# Side-chain replacements in a minibinder against a Pseudomonas DUF1842 protein

The target is a DUF1842 domain-containing protein from Pseudomonas.

Target sequence: MNSTRIDPIRYLNGESSKFGKFTATTIVVRHPSYPPPHSELRIIGNTPYGGGAHGVILVIQRSEINIGKYQIAEKSDVTAIYGYGEPSYFDNNGTLEIEAFNSKDQYVKGRFSFTSEIADTTVNGEFEITGFERNQIEHPTLSSD

Starting binder sequence: MKYILNLMGRVDPEGKLIAKALLFNRPPTKEEILEEIKKYFGDPESFELSDYTVVKLKNGDYVEVYLQEVKE

The two are predicted to dock like this:
């Protein structure tokens, strides 16, 4: 089906100072995230690499998502996780900036910059995403019978 | 065709988010997903049905399951 009326803006791009650039081929935004009472914004952007993925997961653990800069830190409301292949690495320090957010319109735009201590790298990137999606494929075996 | 399985959960007393990304050449089965959850997070107890796929662990924690088709 041809849908030339609206081309949704949907990208997440990043770069590890150590491992190079990644352009997400899978992007998921979930808001609010399950389970309650934790209303979380989760943004996943990654691409296949090494038996797993190269990419990031960004989490804001707040009931309301405001435009602004957030400190990424181990015990803050904001967590960034970096993946390079099979392992995933927790990050300890950086900044997530939300430049625009509207849950009703399913729109988020922002940028991130953080250091992943375990992966020994810095990671920087940006995203602009329309369309918040549940899991894109429900497995028949995961559905209620 | 390729699929990325993302598993995300909070484990340990500090509640840190832990995640695992796995690449498949076909959609993983329920049994495969549960085995990966057991391997990295803990013993599964049940699936909770909502707008999202979630696996509850016996210790009371949850693992969110995200399965995405990689567009080529």

All structures here are computational predictions, and every outcome is calculated from the modelled interface rather than measured.

## Variant 1: Met8Lys and Pro27Lys

Met8, in the binder's first strand, rests against target Arg42 and Ile57, while loop residue Pro27 has no consistent partner. The variant underperforms in silico, leaving the starting design as the incumbent. No reliable binding pose emerges, possibly because lysine brings positive charge beside target Arg42.

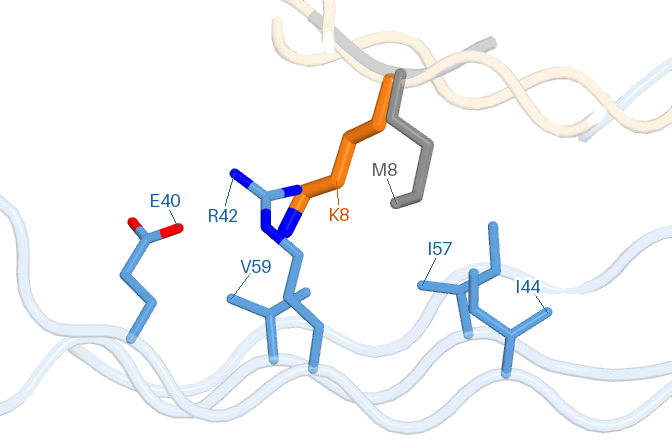
Met8Lys overlaid on the earlier pose near target Arg42 and Ile57, with the old side chain gray, the new one orange and target residues blue. Dashes in these pictures mark polar contacts in a single prediction; the text follows the consensus of the predictions, so the two can differ.

## Variant 2: Leu22Gln and Gln68Phe

Leu22 in the second strand grazes target Gly51 and Gly52, and Gln68 in the fourth lies against target Thr26 and Val28. The pair is expected to help and becomes the incumbent. In a shifted pose, Gln22 hydrogen-bonds to the backbone of target Gly51. Phe68 keeps its predecessor's partners, whose methyl groups may favor a nonpolar neighbor, though either replacement could explain the gain.

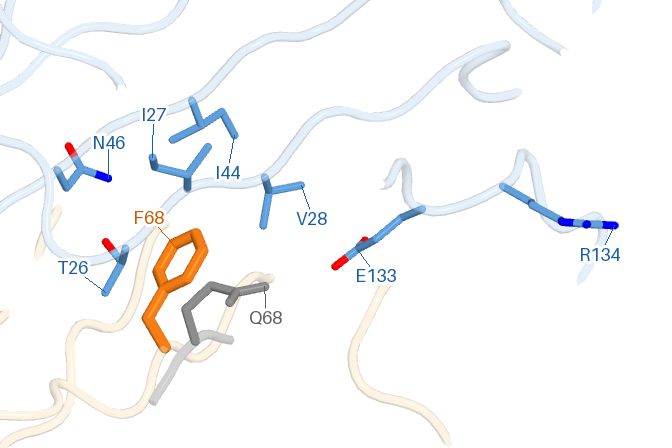
Gln68Phe with target Thr26, Val28 and Ile44.

## Variant 3: Leu17Phe and Val54Pro

Second-strand Leu17 contacts target Phe90, while third-strand Val54 makes no lasting contact. This variant underperforms the incumbent in silico and is dropped. The binder moves, Phe17 meets target Thr79, and Ile18 loses target Tyr89. Proline lacks a backbone amide hydrogen and may disturb its strand, so the ring need not be responsible.

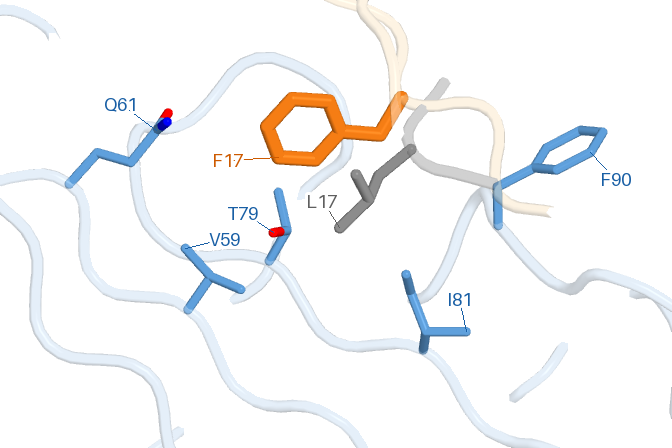
Leu17Phe with target Thr79, Ile81 and Phe90.

## Variant 4: Glu64Arg and Glu69Asp

In the fourth strand, Glu64 forms a salt bridge with target Arg42, and Glu69 brushes target Thr26. The replacements are expected to hurt badly, and neither is kept. The binder cannot be placed with confidence. Charge reversal is the likely cause, since it would turn attraction to target Arg42 into repulsion.

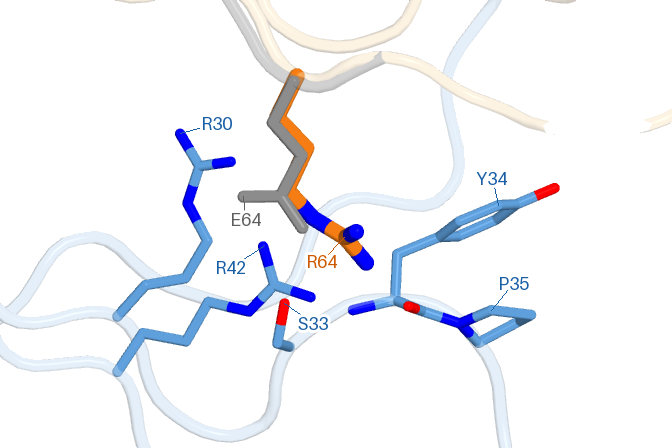
Glu64Arg overlaid on the earlier pose near target Arg30 and Arg42.

## Variant 5: Ile18Ser and Ala21Ser

Along the second strand, Ile18 touches target Tyr89, and Ala21 sits against target Gly52 and Ala53. The variant outperforms the incumbent in silico and takes its place. Both serines preserve those contacts. Ser18 adds packing against target Phe90 and hydrogen bonds to the backbone of target Ser88, while Ser21 bonds to the backbone of target Ala53. Small hydroxyl side chains plausibly suit this exposed stretch of main chain.

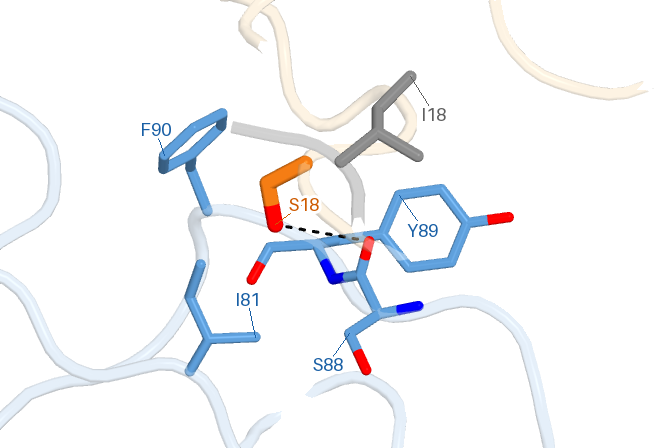
Ile18Ser with target Ser88, Tyr89 and Phe90.

## Variant 6: Arg10Trp and Thr53His

First-strand Arg10 and third-strand Thr53 only skim target Phe90 and His139, respectively. In silico the result is a tie, so the incumbent stays. Trp10 leans on target Arg42, and His53 just reaches target Glu138. The added aromatic contact brings no evident net benefit.

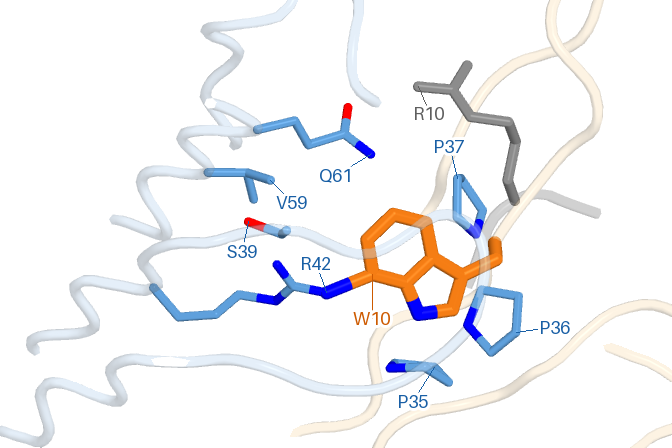
Arg10Trp with target Arg42, Val59 and Gln61.

## Variant 7: Ile4Glu and Glu64Asp

First-strand Ile4 nestles among target Asn46, Thr47, Pro48 and Ala53, and Glu64 pairs with target Arg42. The variant underperforms severely in silico and is discarded. It yields no dependable pose. Burying a carboxylate in place of isoleucine is probably costly, and the shorter aspartate may also struggle to reach the arginine.

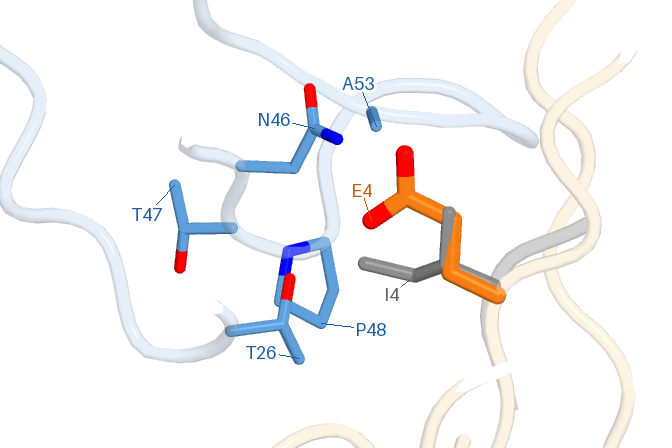
Ile4Glu overlaid on the earlier pose near target Asn46, Pro48 and Ala53.

## Variant 8: Leu17Arg and Tyr52His

Leu17 now lies against target Pro87 and Ser88, while third-strand Tyr52 lightly touches target Arg30 and His139. Together the replacements are expected to hurt greatly, and the incumbent stands. With the pose uncertain, one tentative reading is that arginine fits poorly near the nonpolar target Ile81 and Phe90.

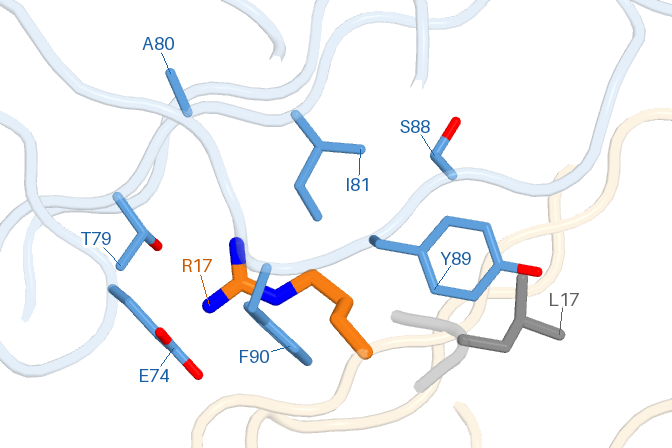
Leu17Arg overlaid on the earlier pose near target Ile81, Ser88 and Phe90.

## Variant 9: Ile33Val and Phe68Val

Ile33, in the binder's helix, has no regular target contact, whereas Phe68 covers target Thr26, Val28 and Ile44. This combination outperforms in silico and is carried forward. Val68 retains target Thr26 and Val28. The pose adjusts, giving Asn6 a hydrogen bond to target Asn46 and Lys16 a salt bridge with target Glu74. A compact, strand-favoring valine may let the sheet settle better, although the two replacements are not tested separately.

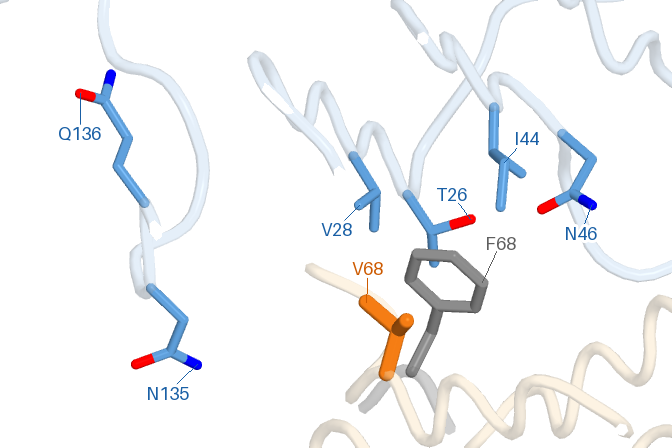
Phe68Val with target Thr26, Val28 and Ile44.

## Variant 10: Leu17Phe and Leu23Val

Leu17 packs against target Phe90 and shares a backbone hydrogen bond with it. Further along the strand, Leu23 covers target Pro48, Gly51 and Gly52, pairing its backbone with that of Gly51. The variant underperforms by a wide margin in silico and is set aside. Val23 keeps the same partners, but Phe17 turns to target Val59, Thr79 and Ile81. The binder shifts, parting Ile4 from target Ala53 and breaking the backbone pairing of Ala19 with target Ser88, which may contribute.

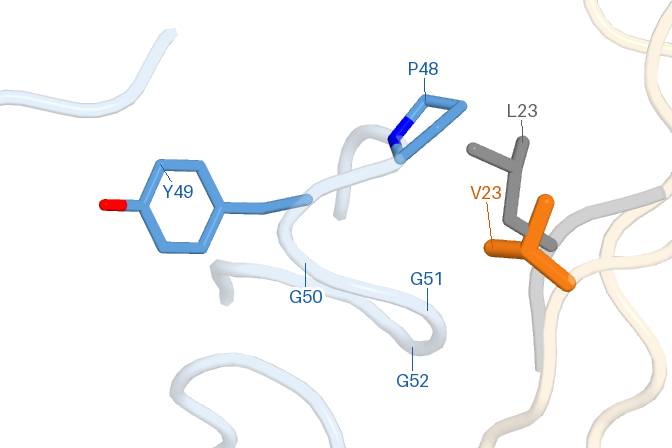
Leu23Val with target Pro48, Gly51 and Gly52.

## Variant 11: Arg10Tyr, Leu17Phe and Leu34Val

Arg10 grazes target Gln61, Leu17 engages target Phe90, and helical Leu34 has no stable target contact. The trio is expected to hurt substantially and is not retained. Tyr10 reaches target Tyr34 and His38 and hydrogen-bonds to target Gln61, while Phe17 meets target Arg42, Val59 and Ile81. These gains may not repay the accompanying shift, which again costs contacts at binder Ile4, Ser18 and Ala19.

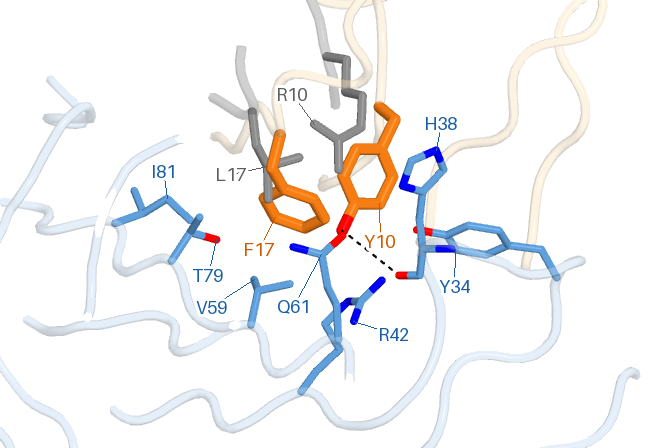
Leu17Phe and Arg10Tyr with target Tyr34, Val59, Gln61 and Ile81.

## Variant 12: Met8Leu, Leu17Phe and Thr53Val

Met8 touches target Arg42 and Phe90, Leu17 also engages that phenylalanine, and Thr53 lacks a regular partner. The variant outperforms in silico, and all three replacements enter the incumbent. Leu8 and Phe17 converge on target Val59, with the ring also reaching target Gln61. Lys16 gains a salt bridge with target Asp91.

Phenylalanine may fit better beside Leu8 than beside the longer methionine, or its earlier companions may have been the liabilities. Ala19 loses its backbone pairing here too, so that loss alone cannot explain variants 10 and 11.

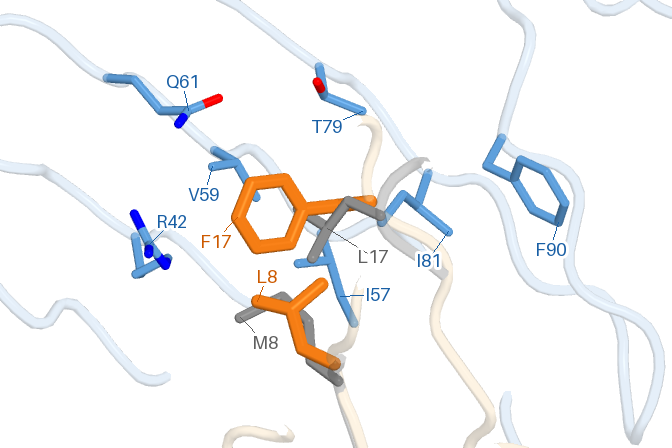
Leu17Phe and Met8Leu with target Ile57, Val59 and Gln61.

## Variant 13: Asn6Thr, Leu23Val and Glu72Gln

First-strand Asn6 rests on target Ile44 and hydrogen-bonds to target Asn46. Leu23 covers target Pro48, Gly51 and Gly52, and terminal Glu72 brushes target Thr25. In silico this set underperforms, leaving the incumbent unchanged. Val23 holds leucine's contacts, Gln72 has no persistent partner, and Ile4 loses some packing. Thr6 makes only glancing contact, perhaps being too short to preserve the hydrogen bond.

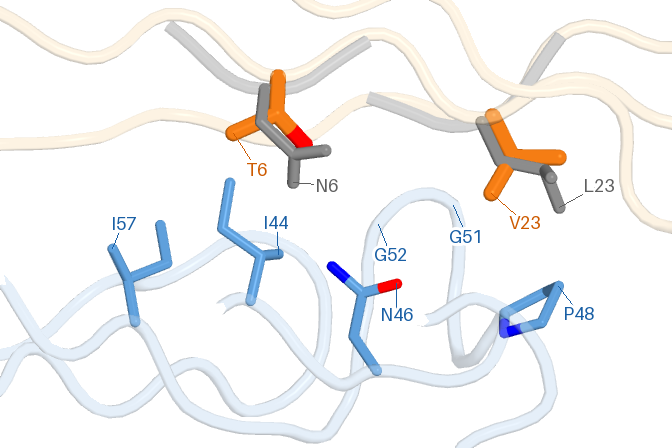
Leu23Val and Asn6Thr with target Ile44, Asn46, Pro48 and Gly51.

## Variant 14: Arg10Tyr and Gln22Leu

Arg10 now has no consistent partner, and Gln22 hydrogen-bonds to the backbone of target Gly51. These replacements are expected to help, so both are adopted. Tyr10 only skims target Gln61, and the restored Leu22 grazes target Gly51, Gly52 and Glu86. With a hydrogen bond lost and little gained, the contacts do not explain the improvement.

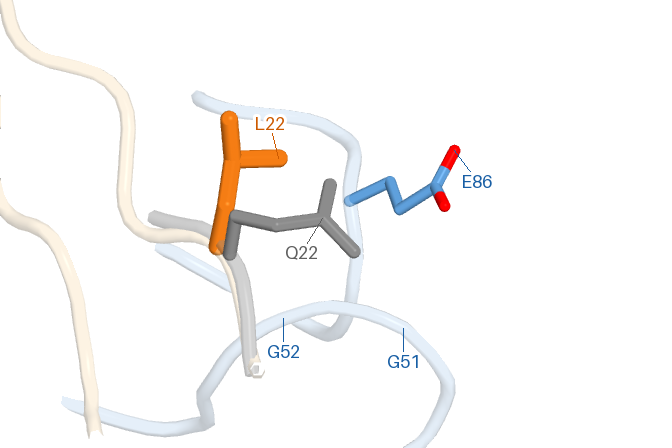
Gln22Leu with target Gly51, Gly52 and Glu86.

## Variant 15: Leu23Val and Glu72Gln

Leu23 sits on target Pro48, Gly51 and Gly52, while Glu72 makes no lasting contact. The pair underperforms sharply in silico and is dropped. Val23 preserves the partners and backbone hydrogen bond, while Lys2 gains target Pro48 and Val68 loses target Val28. Valine is shorter and branches closer to the backbone, so it may fill this site less snugly.

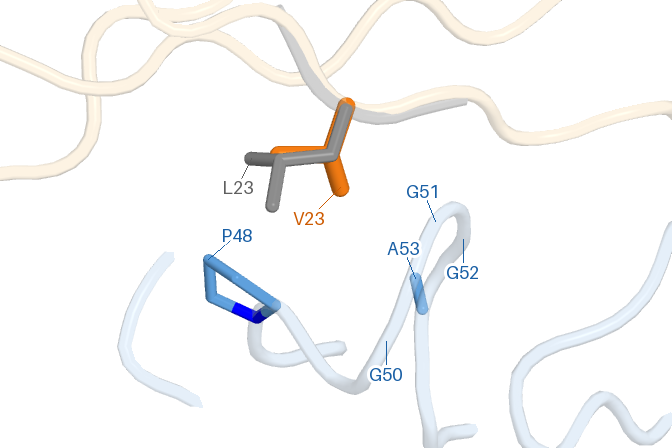
Leu23Val with target Pro48, Gly51, Gly52 and Ala53.

## Variant 16: Asn6Thr and Gly9Leu

Asn6 contacts target Ile44 and Asn46, whereas Gly9, in the same strand, has no regular partner. The change is expected to hurt, and the incumbent remains. The pose moves, Phe17 picks up target Thr79, and Thr6 only brushes its target neighbors. The missing hydrogen bond to target Asn46 is again a plausible cause, though Leu9 could also matter.

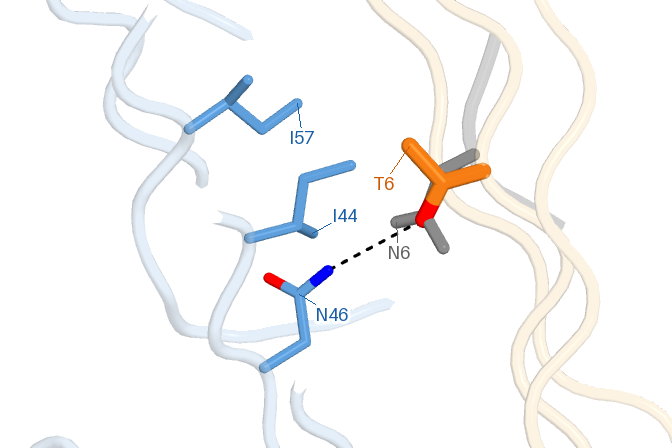
Asn6Thr with target Ile44, Asn46 and Ile57.

## Variant 17: Val11Ile and Leu23Val

First-strand Val11 has no persistent target contact, and Leu23 lies over target Pro48, Gly51 and Gly52. The variant underperforms in silico and is not kept. Neither position changes partners. Every variant containing Val23 fares worse despite differing companions, which suggests a preference for leucine's shape without isolating it.

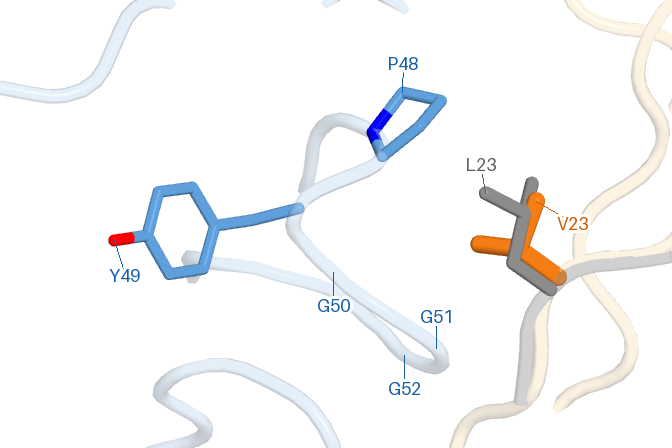
Leu23Val with target Pro48, Tyr49 and Gly51.

## Variant 18: Asp51Gln and Val68Asn

Loop residue Asp51 just reaches target Gln136, and Val68 presses against target Thr26 and Val28. Expected to hurt, the pair is left behind. Gln51 grazes target Asn135, Asn68 retains only target Thr26, and nearby Tyr66 and Val70 each lose packing. A polar amide probably matches target Val28 less well than valine does.

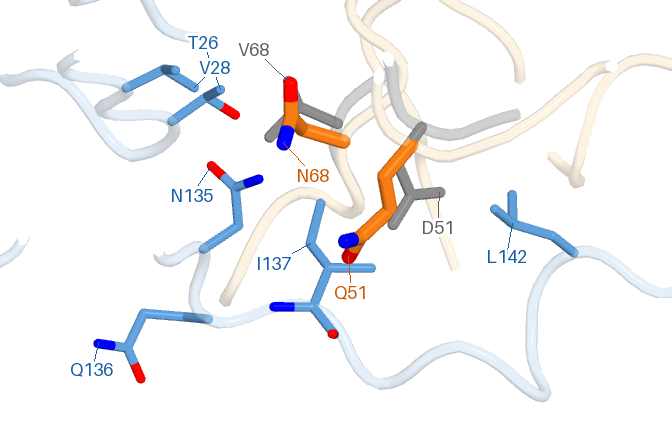
Val68Asn and Asp51Gln with target Thr26, Val28, Asn135 and Gln136.

## Variant 19: Leu22Phe and Val68Glu

Leu22 lightly touches target Gly51, Gly52 and Glu86, while Val68 rests on target Thr26 and Val28. In silico the variant underperforms heavily, and the incumbent holds. No trustworthy pose is found. A charge against the nonpolar target Val28 is a likely problem, though the bulkier Phe22 may contribute.

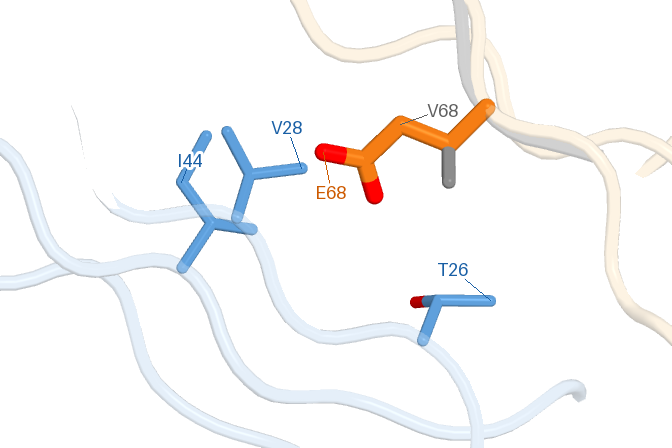
Val68Glu overlaid on the earlier pose near target Thr26, Val28 and Ile44.

## The final design and what the predictions favor

The best design is variant 14, which far outperforms the start in silico and has a confidently predicted interface. It carries Met8Leu, Arg10Tyr, Leu17Phe, Ile18Ser, Ala21Ser, Ile33Val, Thr53Val and Gln68Val.

Final binder sequence: MKYILNLLGYVDPEGKFSAKSLLFNRPPTKEEVLEEIKKYFGDPESFELSDYVVVKLKNGDYVEVYLVEVKE

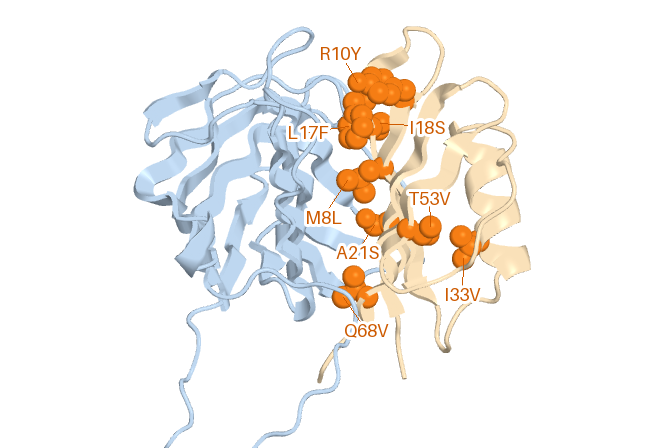
The final complex, with the target pale blue, the binder pale orange and side chains that differ from the start as orange spheres.

The predictions favor a sheet with closely fitted nonpolar side chains. Binder Ile4 and Leu23 flank target Pro48, Leu8 and Phe17 cover target Ile57 and Val59, and Ala19 meets target Ile81. Tyr66 and a compact Val68 share target Val28. Phe17 is favored only in the company of Leu8 and Val53, so these are best carried together.

The favored polar residues have specific partners: Asn6 hydrogen-bonds to target Asn46, Glu64 pairs with target Arg42, and Lys16 bridges target Glu74 and Asp91. Small serines at binder positions 18 and 21 are favored as a pair, in a strand that hydrogen-bonds to the target's loops.

The predictions argue against charges at binder positions 4, 8, 17 and 68, a positive residue at 64, shortening Asn6 or Leu23, an amide at 68, and proline in the third strand. Because every variant combines replacements, each preference is an inference, best supported where it recurs, as at positions 6, 23 and 68.